The target is an amidohydrolase from Burkholderia.

Target sequence: MKIFVDGVPESKTAALLEPYAGTDDCGLALWSLDALDEICLLADTAGFDLHFHTLADRAVRMTLDALEYVQIRNGRRDRRAQLAHLQLVDPADMGRFNRLGAIASVQTLWTAAREQQQLYRDLLGAERAKHNYPFPSLRNAGAMLAAGSDRSVSTMDPMQIIQTGVTHRLIDPPDSPPWNPHERLDLLTMLEAYTVNTAYALRFDDCTGSLEAGKDASLAIRDRNPFDHPVGTFAQTRVIETYFRGEVVYAAPGRAD

Starting minibinder sequence: HRPIYIFPYRNKDGDYILRVIDQDGDIHLLKLENGRAKIEEDDPNIIIIYDKKTGEKVILRAQ

The two are predicted to dock like this:
């Protein structure tokens, strides 16, 4: 079950803790706290897996509060709740992902959105825009990062997405300035997000051995190991989409599983 | 079954709408202010979303 808690900053429908810059507008408050708590509780009671659209910091807080409410009422279980987008996350909430077993569903292609950079500064102010997509901060606070499957993504090439997350640079031109260089992820974290952590988030972690019977996992990376090359060259790696569904691609000679 | 989506929005007339896409991909629209939810009495894996004013129902299954 996917619940949309907020919208997007471009239309001022992302739910903010502090107003949009130069306004008194905190975005759309479509959920009452009681209504979000109730639907999450009923969905958990009925055995649904919960996925959330949570773009801004108020929506993230409301969702983590709802997950805490559910845990108090229904007790602990293997929920694997996913919060997607995470353009803004308040520092006070970053540690709550780990405490609640919530997964940060990340998309890093947008971390080099140069033409949108000025729009986000105008909407959020320079300080908040500087901390957009705080994925290293989330990881350092103990959150699991998993690769998100957003249908609105303009490309499905995982190597392009990984390169952007590691560099915060445009793929073309590759010498573009990084947008938020202190929010860059390391290569191992990006590869884990795309492989083992996404399998966990989708409940395929017990079935990864069954995918090796699938010949899709045997499709070789044609030309390189990403750990042996400069990070700015990852987008030049030729891979088939099925390759990223079944295998960890880094540094495993004889690739046992 | 297809993913279930719960998506509140404000339409062009200024009404607050709850859009629900069920497990069959069918789209249901309810006024957000009238929307209520409960577990189905005879099946604990079923959520009913209903309009308290019209009695219109959306049935959601965990599977």
């Amino acid at each position: 079950m996917k619940i949309f808690v907020d919208g997007v900053p471009e239309s001022k429908t992302a739910a903010l803790l502090e107003p949009y810059a130069g306004t008194d507008d905190c975005g759309l408050a479509l959920w009452s706290l009681d209504a979000l708590d109730e639907i999450c509780l009923l969905a958990d009671t009925a055995g649904f897996d919960l996925h959330f659209h949570t773009l801004a910091d108020r929506a993230v807080r409301m969702t983590l509060d709802a997950l805490e409410y559910v845990q108090i009422r229904n007790g602990r279980r293997d929920r694997r709740a996913q919060l997607a987008h995470l353009q803004l996350v308040d520092p006070a909430d970053m540690g709550r992902f780990n405490r609640l077993g919530a997964i940060a569903s990340v998309q890093t292609l947008w971390t080099a959105a140069r033409e949108q950079q000025q729009l986000y500064r105008d909407l959020l102010g320079a300080e908040r825009a500087k901390h957009n997509y705080p994925f290293p901060s989330l990881r350092n606070a103990g959150a699991m990062l998993a690769a998100g499957s957003d249908r609105s993504v303009s490309t499905m090439d995982p190597m392009q997405i990984i390169q952007t997350g590691v560099t915060h640079r445009l793929i073309d031109p590759p010498d573009s300035p990084p947008w938020n260089p202190h929010e860059r992820l390391d290569l191992l974290t990006m590869l884990e997000a795309y492989t083992v952590n996404t399998a966990y988030a989708l409940r395929f972690d017990d079935c990864t051995g069954s995918l090796e019977a699938g010949k899709d996992a045997s499709l070789a990376i044609r030309d390189r190991n990403p750990f042996d090359h400069p990070v700015g060259t990852f987008a030049q790696t030729r891979v088939i989409e099925t390759y990223f569904r079944g295998e960890v691609v880094y540094a495993a000679p004889g690739r046992a599983d | 079954h297809r993913p279930i989506y719960i998506f509140p929005y404000r339409n062009k007339d200024g009404d607050y709408i709850l859009r629900v896409i069920d497990q069959d991909g069918d789209i249901h629209l309810l006024k957000l202010e009238n929307g209520r939810a409960k577990i189905e009495e005879d099946d604990p894996n079923i959520i009913i979303i209903y309009d308290k004013k019209t009695g219109e129902k959306v049935i959601l299954r965990a599977q």

All structures and binding effects described here are computed estimates, and only experiments could confirm them.

## Variant 1: I6M/P8M

I6M/P8M makes the modelled interaction much weaker, so the starting design remains the template. In the binder's first strand, I6 forms backbone hydrogen bonds with target K2 and F4 and packs against M1, I3, W31 and I39. Binder P8 rests on target L30 and W31. The variant cannot be placed reliably. Two long, flexible side chains may fit this surface poorly, but their effects are not separated.

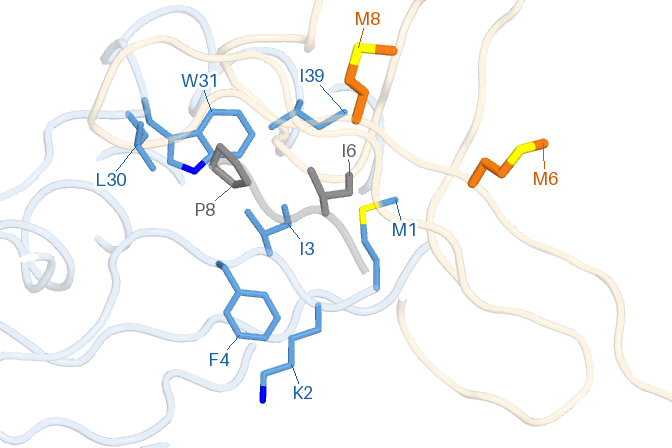
I6M/P8M overlaid on the template's pose, with old side chains gray, new ones orange, and target M1, K2, I3, F4, L30, W31 and I39 blue. Dashes in these pictures mark polar contacts in a single prediction; the text goes by what most predictions agree on, which may be fewer bonds.

## Variant 2: Y16D/P44D

With Y16D/P44D, predicted affinity is lower, and neither edit is kept. Binder Y16, in strand 2, lies against target L30, while the binder's loop residue P44 only grazes target T45 and A46. No dependable binding mode emerges. Either a charge beside leucine or the loss of a loop proline could be responsible.

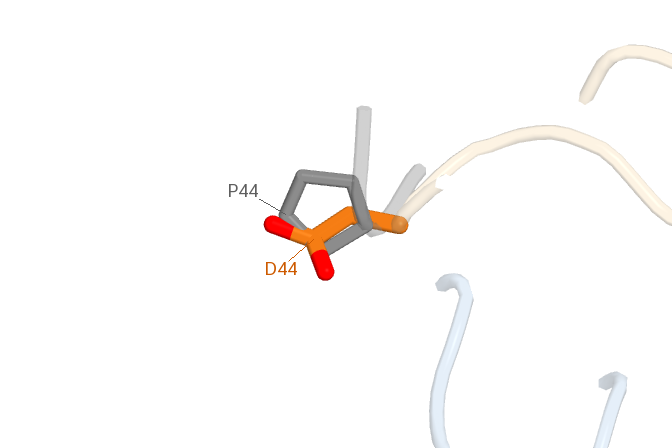
P44D, with no target residue near enough to be drawn.

## Variant 3: A37V

A37V gives a much poorer predicted binder and is dropped. Binder A37, in strand 4, makes only marginal contact with target I39 and L42. Valine adds two methyl groups, yet the variant finds no convincing position on the target. There may be too little room for a branched side chain.

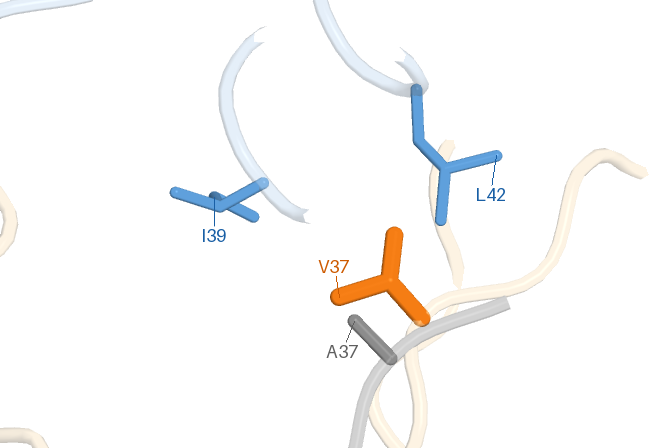
A37V beside target I39 and L42.

## Variant 4: L32M

The modelled interaction gets much stronger with L32M, and this variant becomes the template. The binder's loop residue L32 only brushes target L30, whereas M32 packs against target W31. Binder P8 also gains contact with target F4. Methionine is unbranched and its sulfur interacts well with aromatic rings, which may let it settle against a tryptophan that leucine misses.

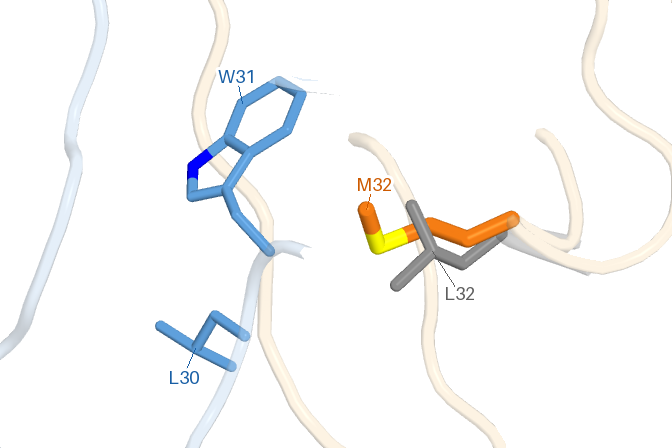
L32M beside target L30 and W31.

## Variant 5: P8I/L60I

P8I/L60I lowers predicted affinity sharply, and the template stands. Binder P8 touches target F4, L30 and W31, while binder L60, in strand 6, scarcely reaches target M1 and F48. The variant's placement is uncertain. P8 has more contact to lose, but the pair does not show which edit does the harm.

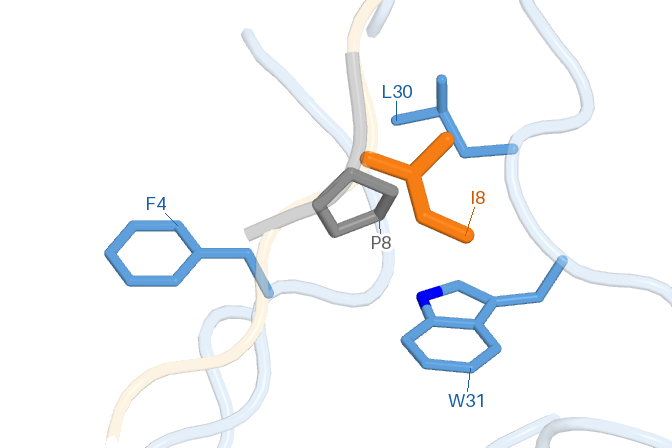
P8I superposed on the template's pose, with target F4, L30 and W31.

## Variant 6: I4Y/A62D

I4Y/A62D is a far poorer predicted binder and is set aside. Binder I4 packs against target M1 and F48 and shares a backbone hydrogen bond with K2. Binder A62, near the C-terminus, lies on target G47 and F48. No reliable complex is predicted. Tyrosine may crowd this nonpolar patch, and aspartate may be costly to bury beside it.

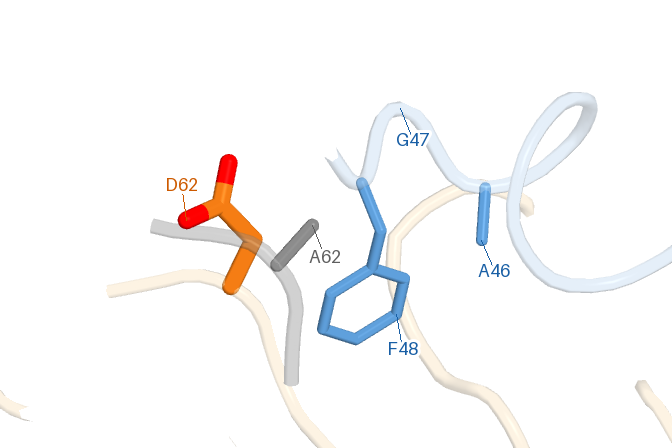
A62D overlaid on the template's pose, with target A46, G47 and F48.

## Variant 7: I47P

After I47P the modelled interaction is much weaker, so the edit is discarded. Binder I47, in strand 5, covers target L42, A43 and A46 on a helix, along with nearby F48. The proline variant has no well-defined docking position. Proline offers less nonpolar reach and lacks a backbone NH, so it probably disturbs both the packing and the strand.

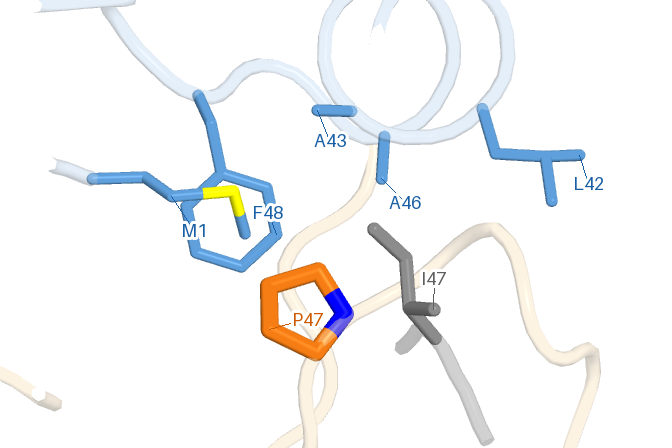
I47P placed on the template's pose, with target M1, L42, A43, A46 and F48.

## Variant 8: I6L/I47L

Predicted affinity is higher with I6L/I47L, and both edits enter the template. Binder L6 keeps the packing partners and backbone hydrogen bonds of I6. Binder L47 retains target L42, A43 and F48 but gives up A46.

Elsewhere, binder I49 now meets target I39, binder Y16 trades packing on target L30 for a hydrogen bond to its backbone, and binder P8 loses target F4. Leucine has the same volume as isoleucine but branches farther from the backbone, so the gain may reflect a subtle reseating of the binder.

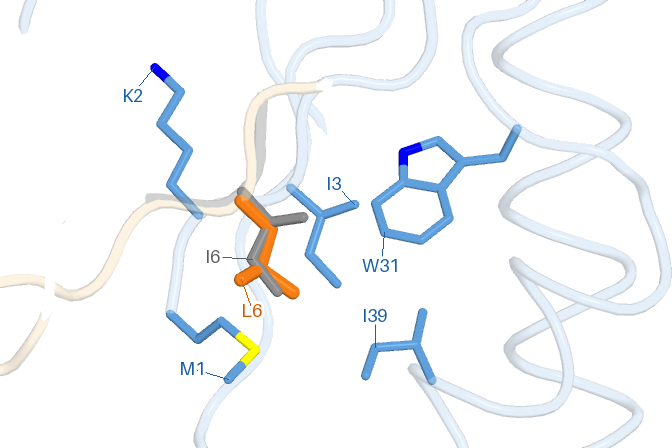
I6L among target M1, K2, I3, W31 and I39.

## Variant 9: P8Y/P44L

P8Y/P44L greatly weakens the modelled interaction and is not kept. Binder P8 sits against target L30 and W31, and binder P44 skims target T45 and A46. Without these prolines, the binder cannot be positioned with confidence. Tyrosine may be too bulky at position 8, and both edits remove backbone constraints.

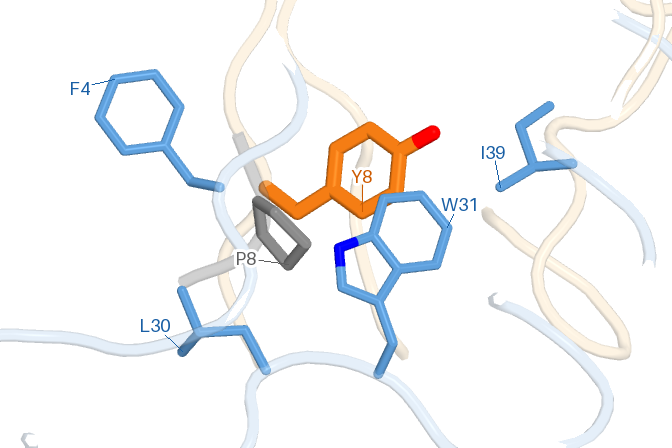
P8Y overlaid on the template's pose, with target F4, L30, W31 and I39.

## Variant 10: L6I

L6I leaves predicted affinity essentially unchanged, and the template keeps L6. Both residues have the same target partners. Binder P8 regains target F4, binder R10 and Y16 reach target L28, and the hydrogen bond from Y16 to target L30 disappears. Since either isomer serves at position 6, the gain in variant 8 appears to come mainly from I47L.

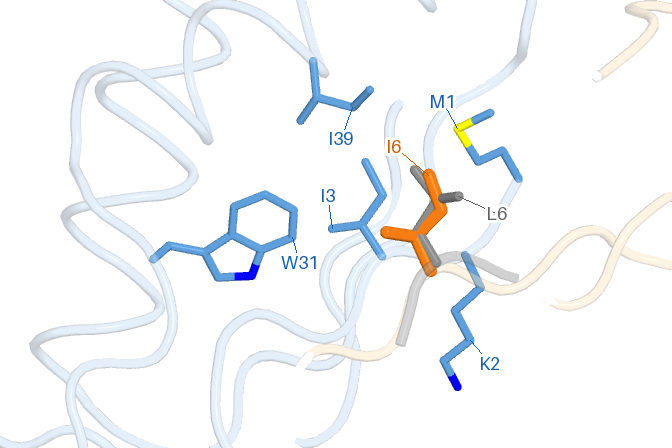
L6I among target M1, K2, I3, W31 and I39.

## Variant 11: P44I

P44I yields a much poorer predicted binder, so the proline stays. Binder P44 has only glancing contact with target T45 and A46, yet the variant has no trustworthy bound model. Those contacts do not explain so large an effect, and the proline may instead be shaping its loop.

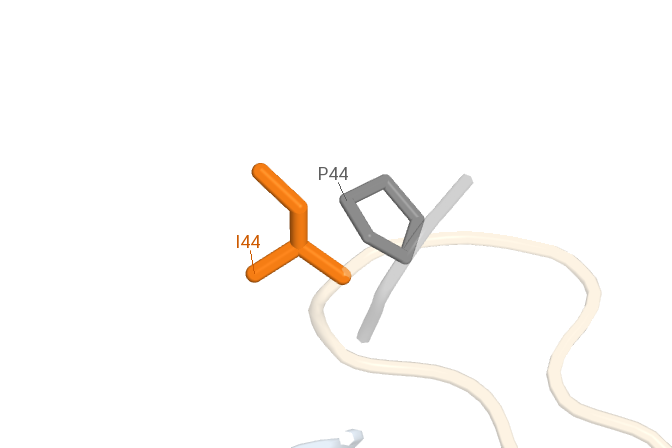
P44I, with no target residue close enough to show.

## Variant 12: P44D

With P44D alone, predicted affinity is much lower, and the template is unchanged. Binder D44 makes no consistent contact with the target. Binder M32 loses target W31, and binder I39 leaves target T45 and A46 for the target's own I39. Binder E41 picks up target T45. These scattered shifts suggest that P44 helps position other interface residues.

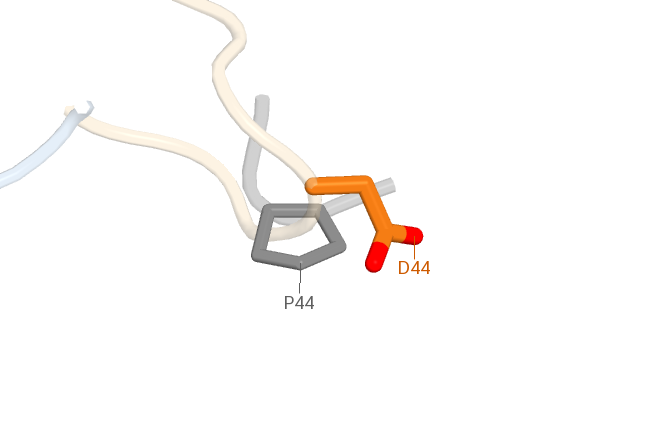
P44D with the template binder laid onto the variant's pose, and no target residue near enough to draw.

## Variant 13: L47Q/R61P

The modelled interaction gets far weaker with L47Q/R61P, and both edits are dropped. Binder L47 packs against target L42, A43 and F48, while binder R61, in strand 6, hardly touches F48. The variant's binding mode is unresolved. A polar amide on a hydrophobic patch and a proline in a strand are both plausible causes.

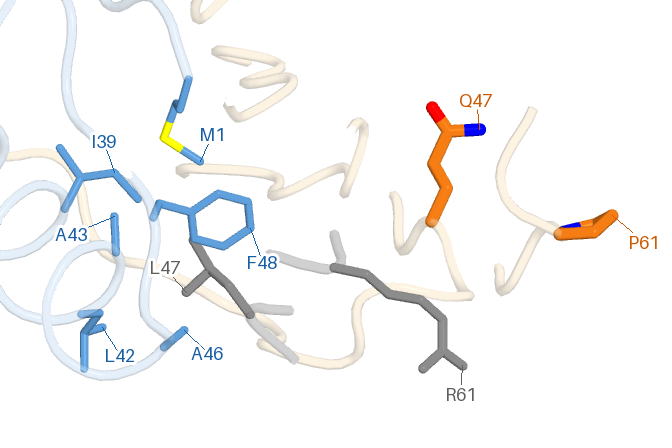
L47Q/R61P superposed on the template's pose, with target M1, I39, L42, A43, A46 and F48.

## Variant 14: M32L/A62W

M32L/A62W has much lower predicted affinity and is rejected. In the template, binder M32 contacts target W31, and binder A62 contacts target G47 and F48. The variant has no reliable placement. M32L undoes the favorable edit of variant 4, so any further cost from the bulky tryptophan cannot be judged.

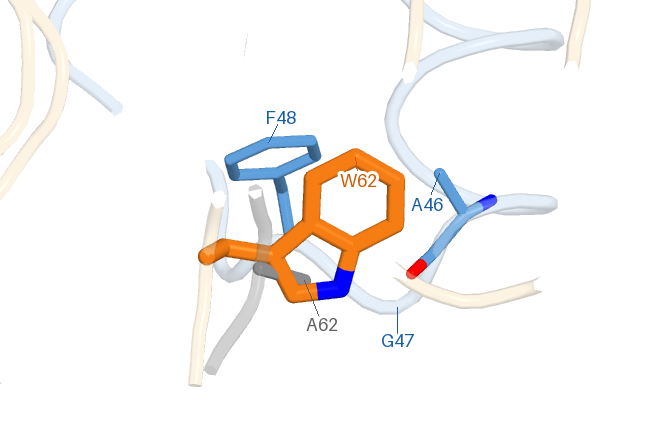
A62W overlaid on the template's pose, with target A46, G47 and F48.

## Variant 15: L6M/K38Y

L6M/K38Y makes a much poorer predicted binder and is not carried forward. Binder M6 keeps the partners of L6, and binder position 38, in strand 4, only grazes target L42 as either lysine or tyrosine. The hydrogen bond from binder Y16 to target L30 is lost, but variant 10 loses it without penalty. The contacts leave this result unexplained.

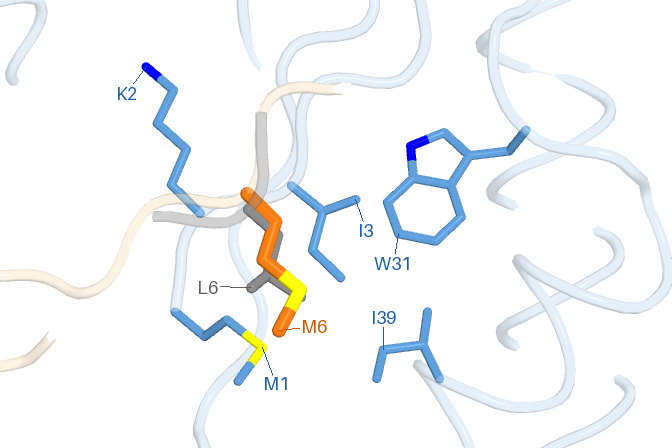
L6M among target M1, K2, I3, W31 and I39.

## Variant 16: N45V/L60I

Predicted affinity falls steeply with N45V/L60I, so the template holds. The binder's loop residue N45 hydrogen-bonds to the backbone of target A46, and binder L60 lies at the fringe of target M1 and F48. No convincing complex results. Valine's side chain cannot form hydrogen bonds, which may matter here. However, L60I also appears in the much weaker variant 5 and could contribute to both results.

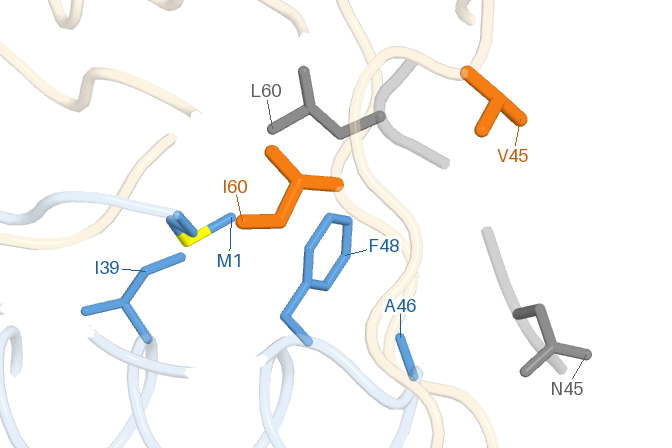
N45V/L60I placed on the template's pose, with target M1, I39, A46 and F48.

## Variant 17: F7I/Y16D

F7I/Y16D strengthens the modelled interaction and becomes the template. Binder I7, in strand 1, packs against target F4 as F7 did. Binder D16 lacks the tyrosine's hydrogen bond and only just reaches target L30. Meanwhile, binder M32 gains target L30, and target F4 exchanges contact with binder Y5 for contact with binder P8.

The smaller side chains may let their neighbors settle closer, though neither edit can be credited alone. The loss in variant 2, which also carries Y16D, may therefore stem from P44D.

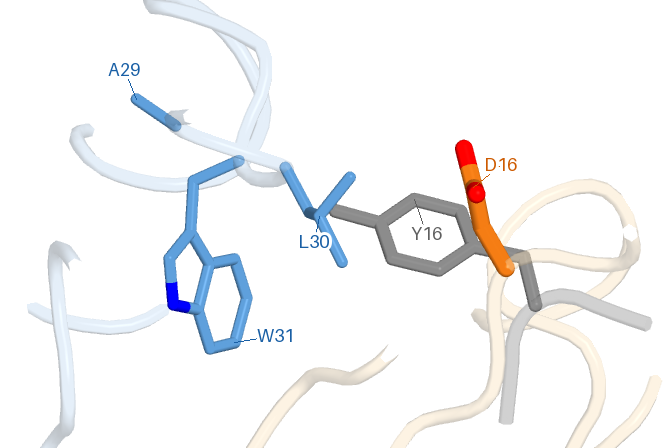
Y16D beside target A29, L30 and W31.

## Variant 18: D16T

With D16T, predicted affinity stays about level, and D16 is retained. Binder T16 packs against target L30, but binder M32 loses its contact with that residue. The two changes may offset each other, and the negative charge at position 16 seems unnecessary.

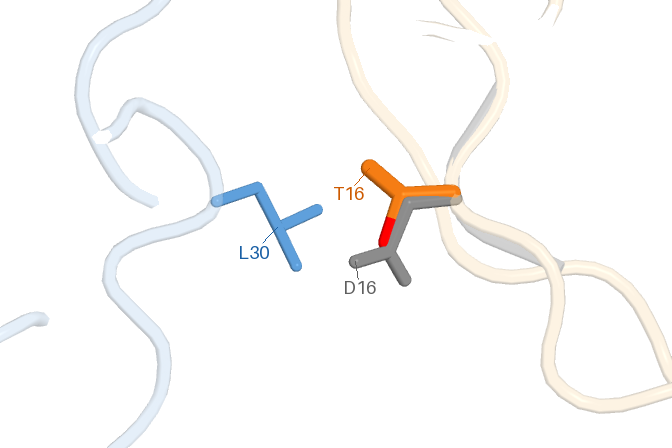
D16T beside target L30.

## Final template

The best predicted binder is variant 17, which carries I6L/F7I/Y16D/L32M/I47L. Its interface is modelled with confidence, and its predicted affinity is much higher than that of the starting design.

Final sequence: HRPIYLIPYRNKDGDDILRVIDQDGDIHLLKMENGRAKIEEDDPNILIIYDKKTGEKVILRAQ

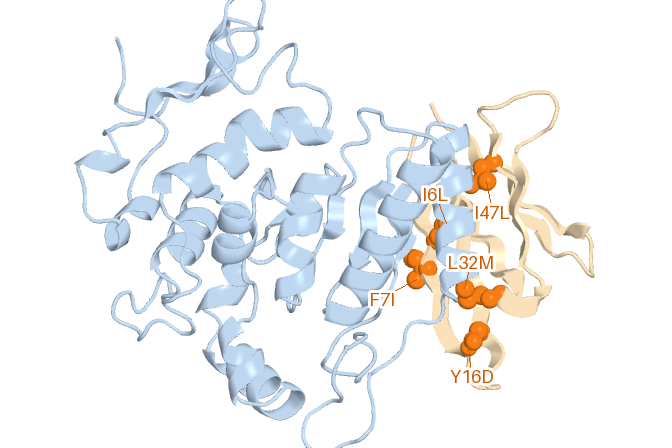
The whole final complex, with the target pale blue, the binder pale orange, and side chains that differ from the start as orange spheres.

## What the predictions favor

The predictions favor a binder whose first strand pairs with target K2 and F4 through the backbone of positions 4 and 6, with nonpolar side chains covering the surrounding surface. Binder position 6 takes leucine or isoleucine about equally well, and isoleucine at 7 is enough to contact target F4. Against target L30 and W31, the preferred binder residues are proline at 8 and especially methionine at 32, while nearby position 16 accepts aspartate or threonine.

The target's helix and F48 call for aliphatic packing, with leucine favored at binder position 47 and support from binder I4, I39, I49 and A62. Binder N45 adds a hydrogen bond to the backbone of target A46.

The clearest things to avoid in the binder are proline at 47, valine at 37 and replacement of P44, even though the last two positions hardly touch the target. Larger residues at 4 or 8, methionine at 6, valine at 45, glutamine at 47, isoleucine at 60, and charge or bulk at 62 also accompany much lower predicted affinity, but each is seen only alongside another edit.